Interviewer: The target is archaemetzincin, from unclassified Candidatus Bathyarchaeota: MRIAILRVGSVDIDIMESIQRELCARFPGATCEILENTMPLPQDAYGESRYQYYSTTILARIQDYVEKSQADRVLGVTEVDLYVPRLNFVFGEAQCPGRTAIISLFRLKPEFYGKPSDWNLFAERSAKEAVHEIGHTLGLGHCHNSECIMFFSNSILDTDRKKPAFCESCYPPVLKRLKGLPRS

The starting design is a 64-residue minibinder: QDPLFINEDATVEEMIELNRPKYEAMTEEEREEFIKAIEEGDPEAEDISWRVAQRLGLPYTAPI

Predicted structure:
């Protein structure tokens, strides 16, 4: 599986590289590339009353932006806060199944919660969210095991509790879907 | 302290409209479960919508 990681707006390379390493560790035989080009934040996705960006619109723009790429999956990474109309915020959104996903770093930073800067915690949270969204692109739904990466995170506490790994029930479907991907 | 939960300002009708193609394809039982999940703030509403989308071959984006 070839994963492309796309910056949506400005994002520090250190966190992009941390996400890259974890994606390659979690998906057997995956290659993970950080794209040189940065997609601009689509200003028509900005919800002024919410001070947030509509993640579903950003997903559609990522799909258009990478239409000619040969990557099997594209993960967008952004620093801005995301929403969908039915939720107060989202950590990310992904086609399920599909090719594209987006994660937001905004609420993964310890500083958002009034805590001191902590790069390891930030990197762990970011890796977990990235693996979760790629799991959705493979067509995985939610798992009820609170330690599985496919567990629904209602808050950052759920993200901190779960592991960056698929449980015994979720991992075999992941492997099956990886074997179903065409080689390019 | 900051749950990701359903936007309390969204009405049941707004949630139905956001899911219109999938909602119209739901069984009566699925519609009852979907409306109940929305009213209770239960993320099961998203899993129902996903299940219907898969059955119909419709695109779905998972926000959770």

How does it sit?

Designer: Every structure and binding outcome here is computed, not measured. The binder's tail, Tyr60 to Ile64, pairs backbones with target Ala94 and Cys96 and ends at target His132, His136 and His142. Its third helix lies alongside, while its opening loop and first helix meet the target loop around Arg86.

Interviewer: Is binding lower or higher after the binder edit D47S?

Designer: Lower, by prediction. Asp47, in the third helix, hydrogen-bonds to target His142. Serine may be too short to do so, but the variant has no reliable pose to check.

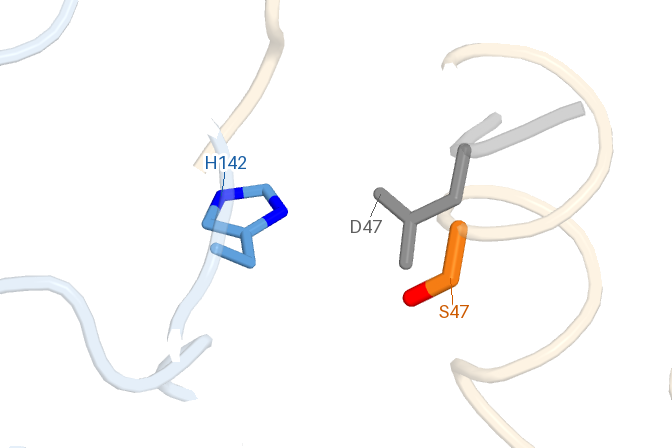
D47S near target His142, with the old side chain gray, the new one orange and target residues blue. Only one of the repeated predictions is pictured each time, with dashes for its possible hydrogen bonds; the description keeps to bonds found in a majority of the models.

Interviewer: Would I64K bind less well than the start?

Designer: Yes, it is predicted to. The terminal Ile64 rests against target His142 and Phe152. The variant's placement is uncertain, but a charged lysine plausibly suits those rings less than a hydrocarbon does.

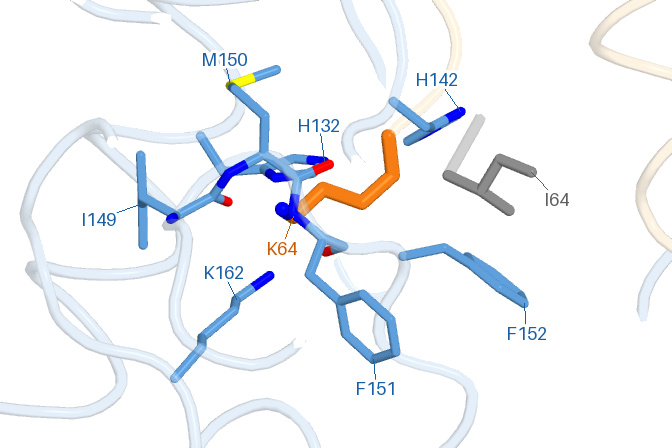
I64K laid onto the earlier pose, near target His132, His142 and Phe152.

Interviewer: Would taking N7Q with Y60F improve our hit?

Designer: No, a predicted setback, so the start stays. Binder Asn7 hydrogen-bonds to the backbone of target Pro85 and Arg86, and binder Tyr60 to that of target Cys96. One edit lengthens an amide and the other removes a hydroxyl. No dependable pose emerges, and neither can be singled out.

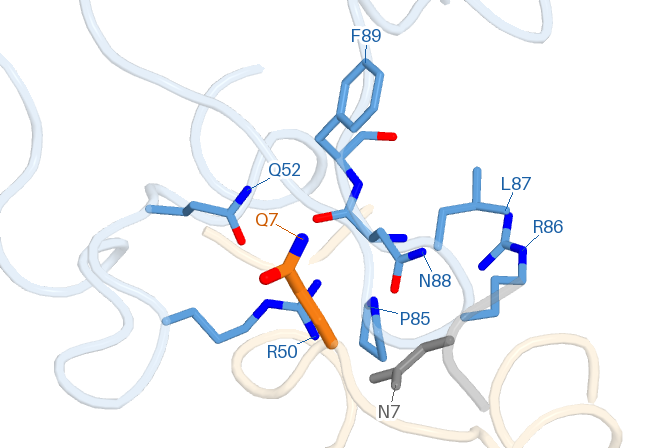
N7Q laid onto the earlier pose, near target Pro85, Arg86 and Leu87.

Interviewer: P43F with A62F would impair recognition. True?

Designer: Not true; predicted recognition improves greatly, and both edits carry forward. In the third helix, Pro43 touches target Phe152, and Phe43 adds His142. In the tail, Phe62 keeps alanine's backbone bond to target Ala94 and contact with His136, and also reaches Cys96, Gly141 and His142. The rings probably fill open space, though their shares are unknown. The pose also shifts, rearranging the opening loop.

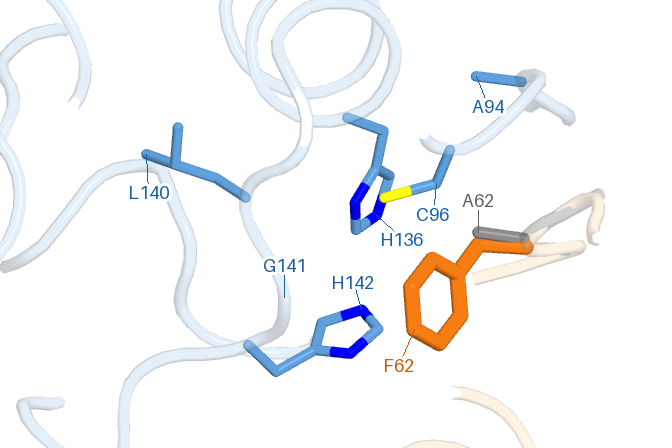
A62F among target Cys96, His136, Gly141 and His142.

Interviewer: Is I6L with D47K worse than the best design so far?

Designer: Yes, far worse in the model. Binder Ile6 nestles among target Leu87, Phe89, Phe91, Phe152 and Asn154; in a shifted pose, Leu6 touches only Arg86. Lys47 loses aspartate's hydrogen bonds to target His142 and finds no lasting partner. Either loss could matter.

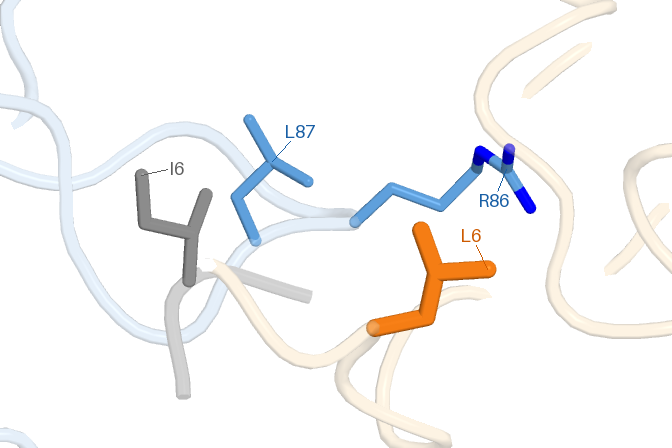
I6L near target Arg86 and Leu87, with the old binder laid onto the new pose.

Interviewer: Is binding lower or higher after F5V?

Designer: Higher, as computed, and the edit is kept. In the opening loop, Phe5 lies against target Asn154 and Ser155. Val5 occupies the hydrophobic pocket of target Leu87, Phe89, Phe91 and Phe152, previously held by binder Ile6, and pairs backbones with target Asn88 and Asn154. A compact side chain seems to let packing and hydrogen bonding fit together.

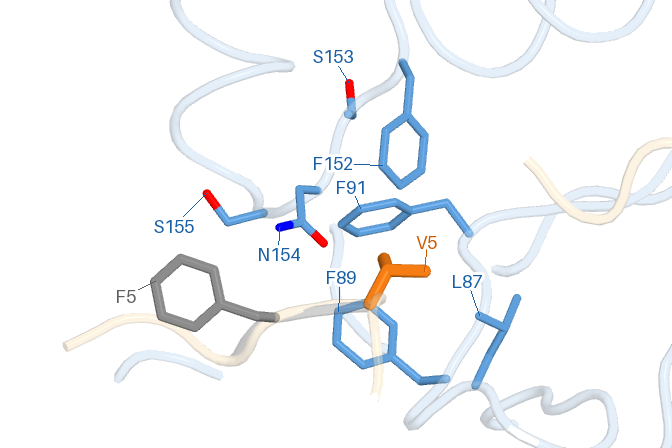
F5V among target Leu87, Phe89, Phe91 and Phe152.

Interviewer: Would L4G bind less well than the best design so far?

Designer: No, about as well by prediction, and Leu4 stays. Glycine loses leucine's contact with target Asn154 but keeps the backbone bond to Asn88, suggesting that this side chain contributes little.

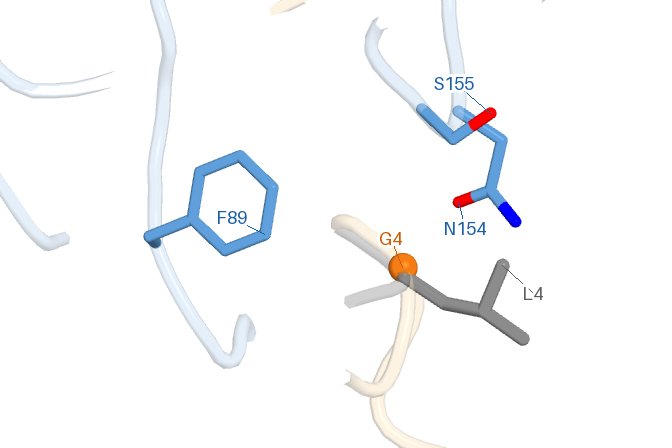
L4G near target Phe89, Asn154 and Ser155.

Interviewer: Would swapping in L4G together with V5F improve our hit?

Designer: No, a large predicted setback. Gly4 still bonds to target Asn88, but Phe5 misses target Phe89 and Phe91 and loses valine's backbone bonds to Asn154. Since L4G alone is neutral, the likely cause is a ring too bulky for the pocket.

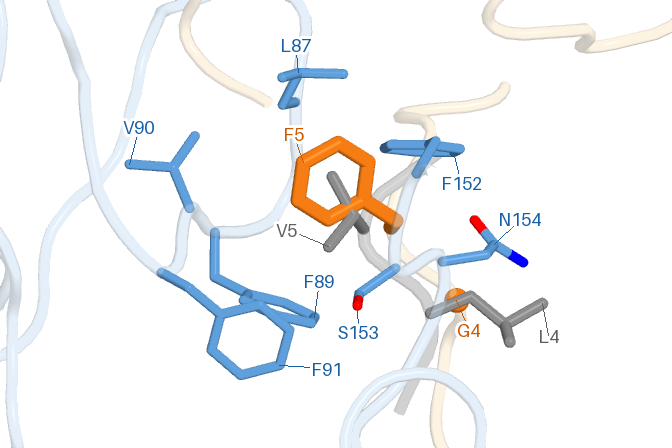
V5F and L4G near target Leu87, Phe89, Phe91 and Asn154.

Interviewer: W50M would impair recognition. True?

Designer: True, and severely in the prediction. Trp50, in the third helix, covers target Cys96, Leu140 and Gly141 and hydrogen-bonds to the Cys96 backbone. Methionine only grazes Cys96. It has neither the broad ring nor its NH donor, which probably explains the drop.

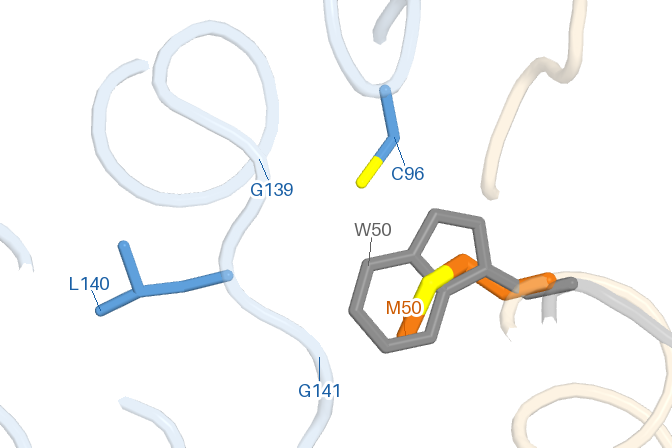
W50M beside target Cys96, Leu140 and Gly141.

Interviewer: Is P3L worse at binding than the best design so far?

Designer: Yes, it is predicted to be worse. Binder Pro3 leans on target Phe89, whereas Leu3 makes a backbone bond to Asn88. Neighboring contacts rearrange, and binder Val5 loses target Leu87. Proline's rigidity may help hold the loop in place.

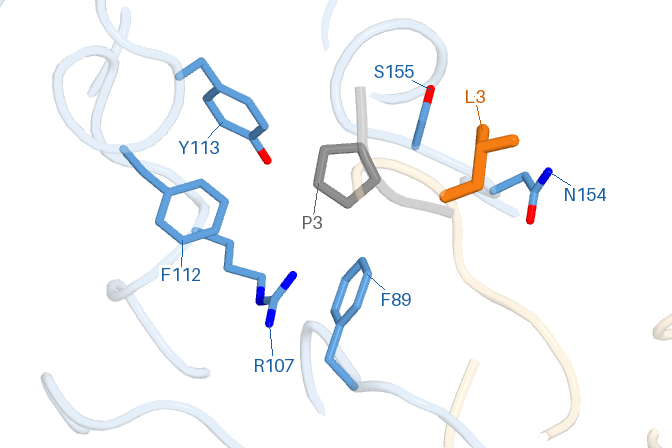
P3L near target Phe89, Arg107 and Tyr113.

Interviewer: Is binding lower or higher after W50G?

Designer: Much lower, by prediction. Glycine removes the whole side chain that meets target Cys96, Leu140 and Gly141, and the binder can no longer be placed reliably. As with methionine, this suggests that tryptophan is an anchor.

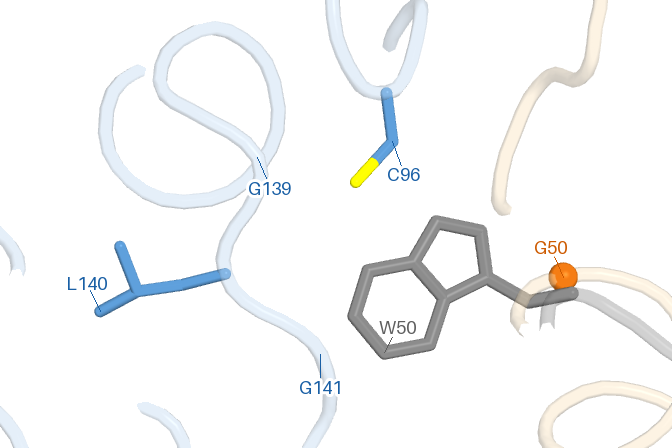
W50G beside target Cys96, Leu140 and Gly141.

Interviewer: Would V5D bind less well than the best design so far?

Designer: Yes, less well in the model. Asp5 keeps a backbone bond to target Asn88 but gives up valine's pocket. Burying a charge among leucine and phenylalanines is costly, which probably keeps it out.

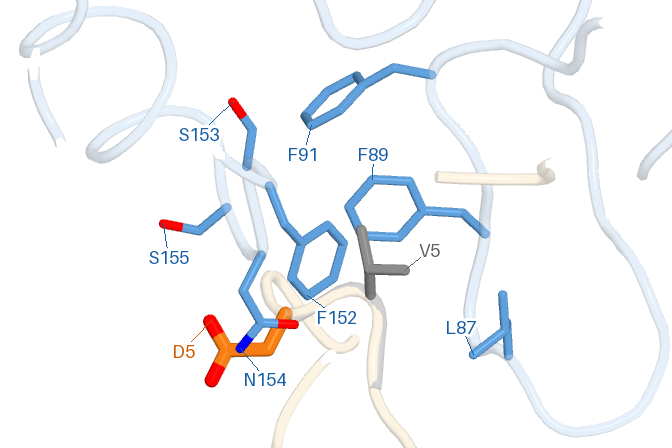
V5D near target Leu87, Phe89, Phe91 and Phe152.

Interviewer: Would N7L with F62I improve our hit?

Designer: No, this step is a large computed setback. Binder Asn7 touches target Leu87 and Asn88; Leu7 moves to Phe152 and Asn154 as the loop rearranges. Ile62 keeps the backbone bond to target Ala94 but lacks the ring's contacts with Gly141 and His142. Either edit could be responsible.

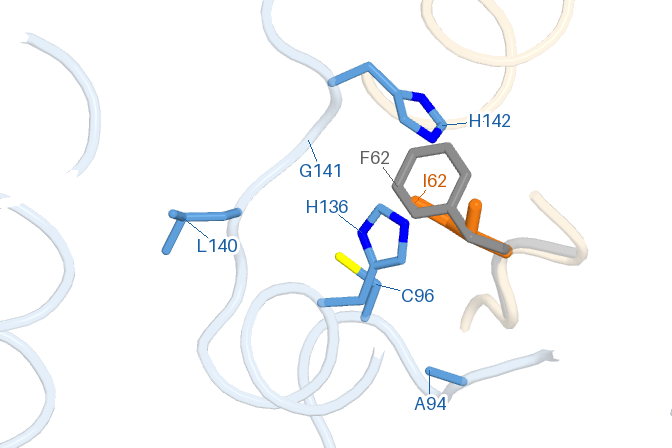
F62I among target Cys96, His136, Gly141 and His142.

Interviewer: F43I would impair recognition. True?

Designer: Not true; predicted recognition holds steady, and Phe43 stays. Isoleucine keeps the contact with target Phe152 and also touches His142, so an aromatic ring does not appear essential here.

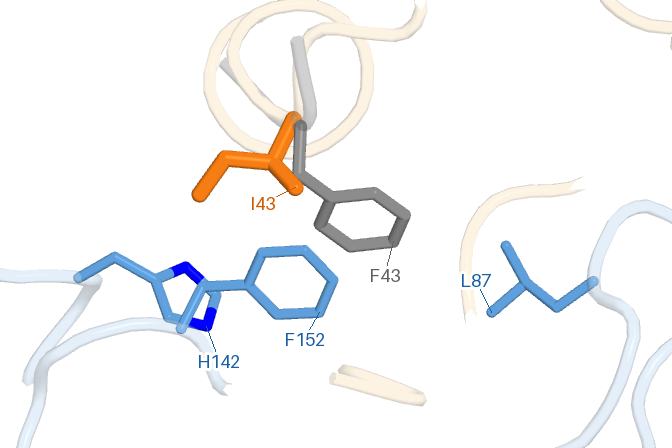
F43I near target Leu87, His142 and Phe152.

Interviewer: Is E46F worse at binding than the best design so far?

Designer: No, it is predicted to be better, and it carries forward. Glu46, in the third helix, pairs with target Arg86 at the start but by now has no stable partner. Phe46 settles against target Leu87, plausibly covering more hydrophobic surface. Binder Asp47 also gains a bond to the backbone of target His142.

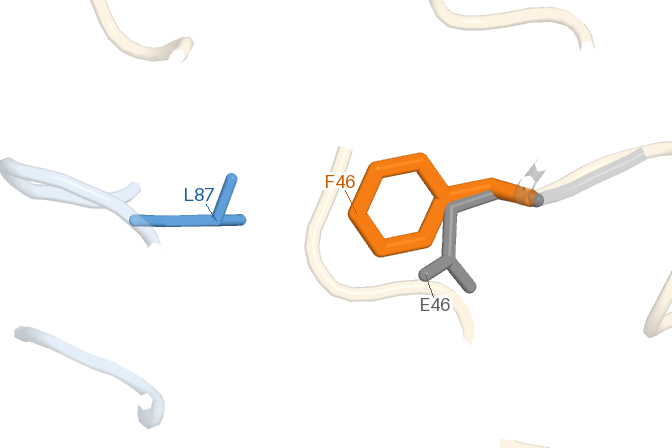
E46F beside target Leu87.

Interviewer: Is binding lower or higher after L4G with F62W?

Designer: Far lower, as modelled. Gly4 keeps its bond to target Asn88, and Trp62 touches the same residues as phenylalanine, so those contacts explain little. However, binder Asp47 loses its hydrogen bonds to target His142. The larger ring may disturb them, though L4G is only known to be neutral before E46F.

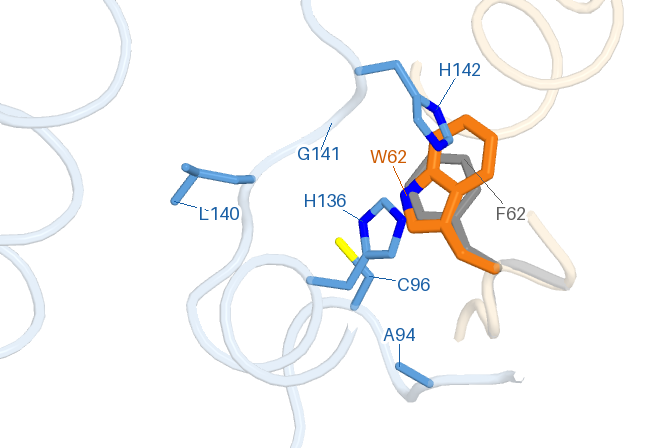
F62W among target Cys96, His136, Gly141 and His142.

Interviewer: Would F43L bind less well than the best design so far?

Designer: Yes, less well by prediction. Binder Phe43 now spans target His142, His144 and Phe152, while leucine reaches only Phe152. Isoleucine, tolerated before E46F, touches His142 too, so shape may matter more than size.

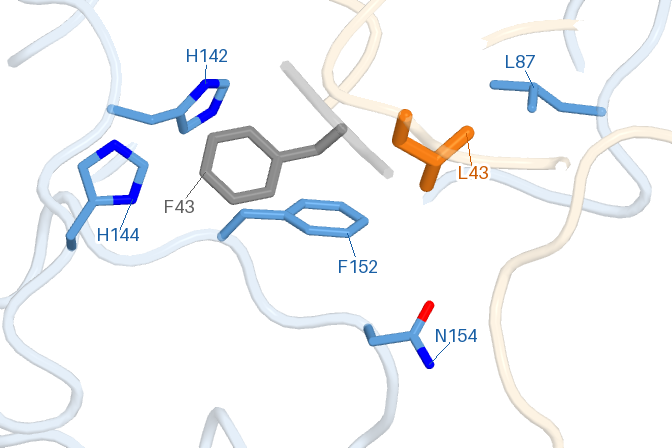
F43L near target His142, His144 and Phe152.

Interviewer: Which design is best overall?

Designer: The one carrying F5V, P43F, E46F and A62F, with a confidently modelled interface and far better predicted binding than the start: QDPLVINEDATVEEMIELNRPKYEAMTEEEREEFIKAIEEGDFEAFDISWRVAQRLGLPYTFPI

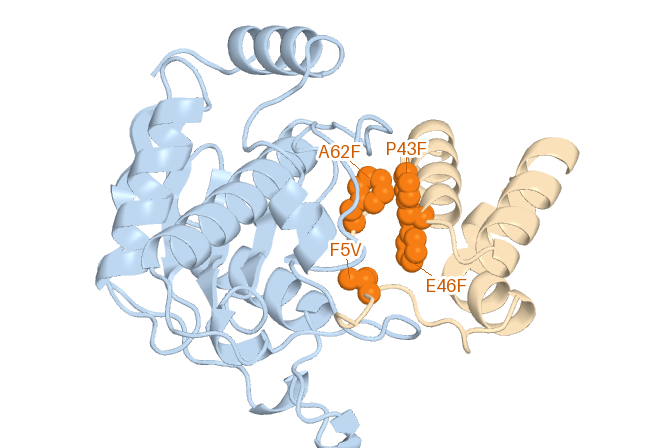
The final complex, with the target pale blue, the binder pale orange and side chains changed from the start as orange spheres.

Interviewer: What does this target want from a binder?

Designer: The predictions favor backbone pairing at both ends of the binder, supported by well-fitted hydrophobic side chains. In the opening loop, that means proline at 3 and a compact valine at 5 for the pocket around target Phe89 and Phe91. In the third helix, they favor phenylalanine or perhaps isoleucine at 43, phenylalanine at 46 against target Leu87, aspartate at 47 for target His142, and tryptophan at 50 for target Cys96. In the tail, they favor Phe62 and Ile64 against the target's histidines, though the evidence for Phe62 comes only from paired edits.

They disfavor aspartate or a bulky ring at 5, leucine at 3 or 43, lysine at 64, and replacing Asp47 or Trp50.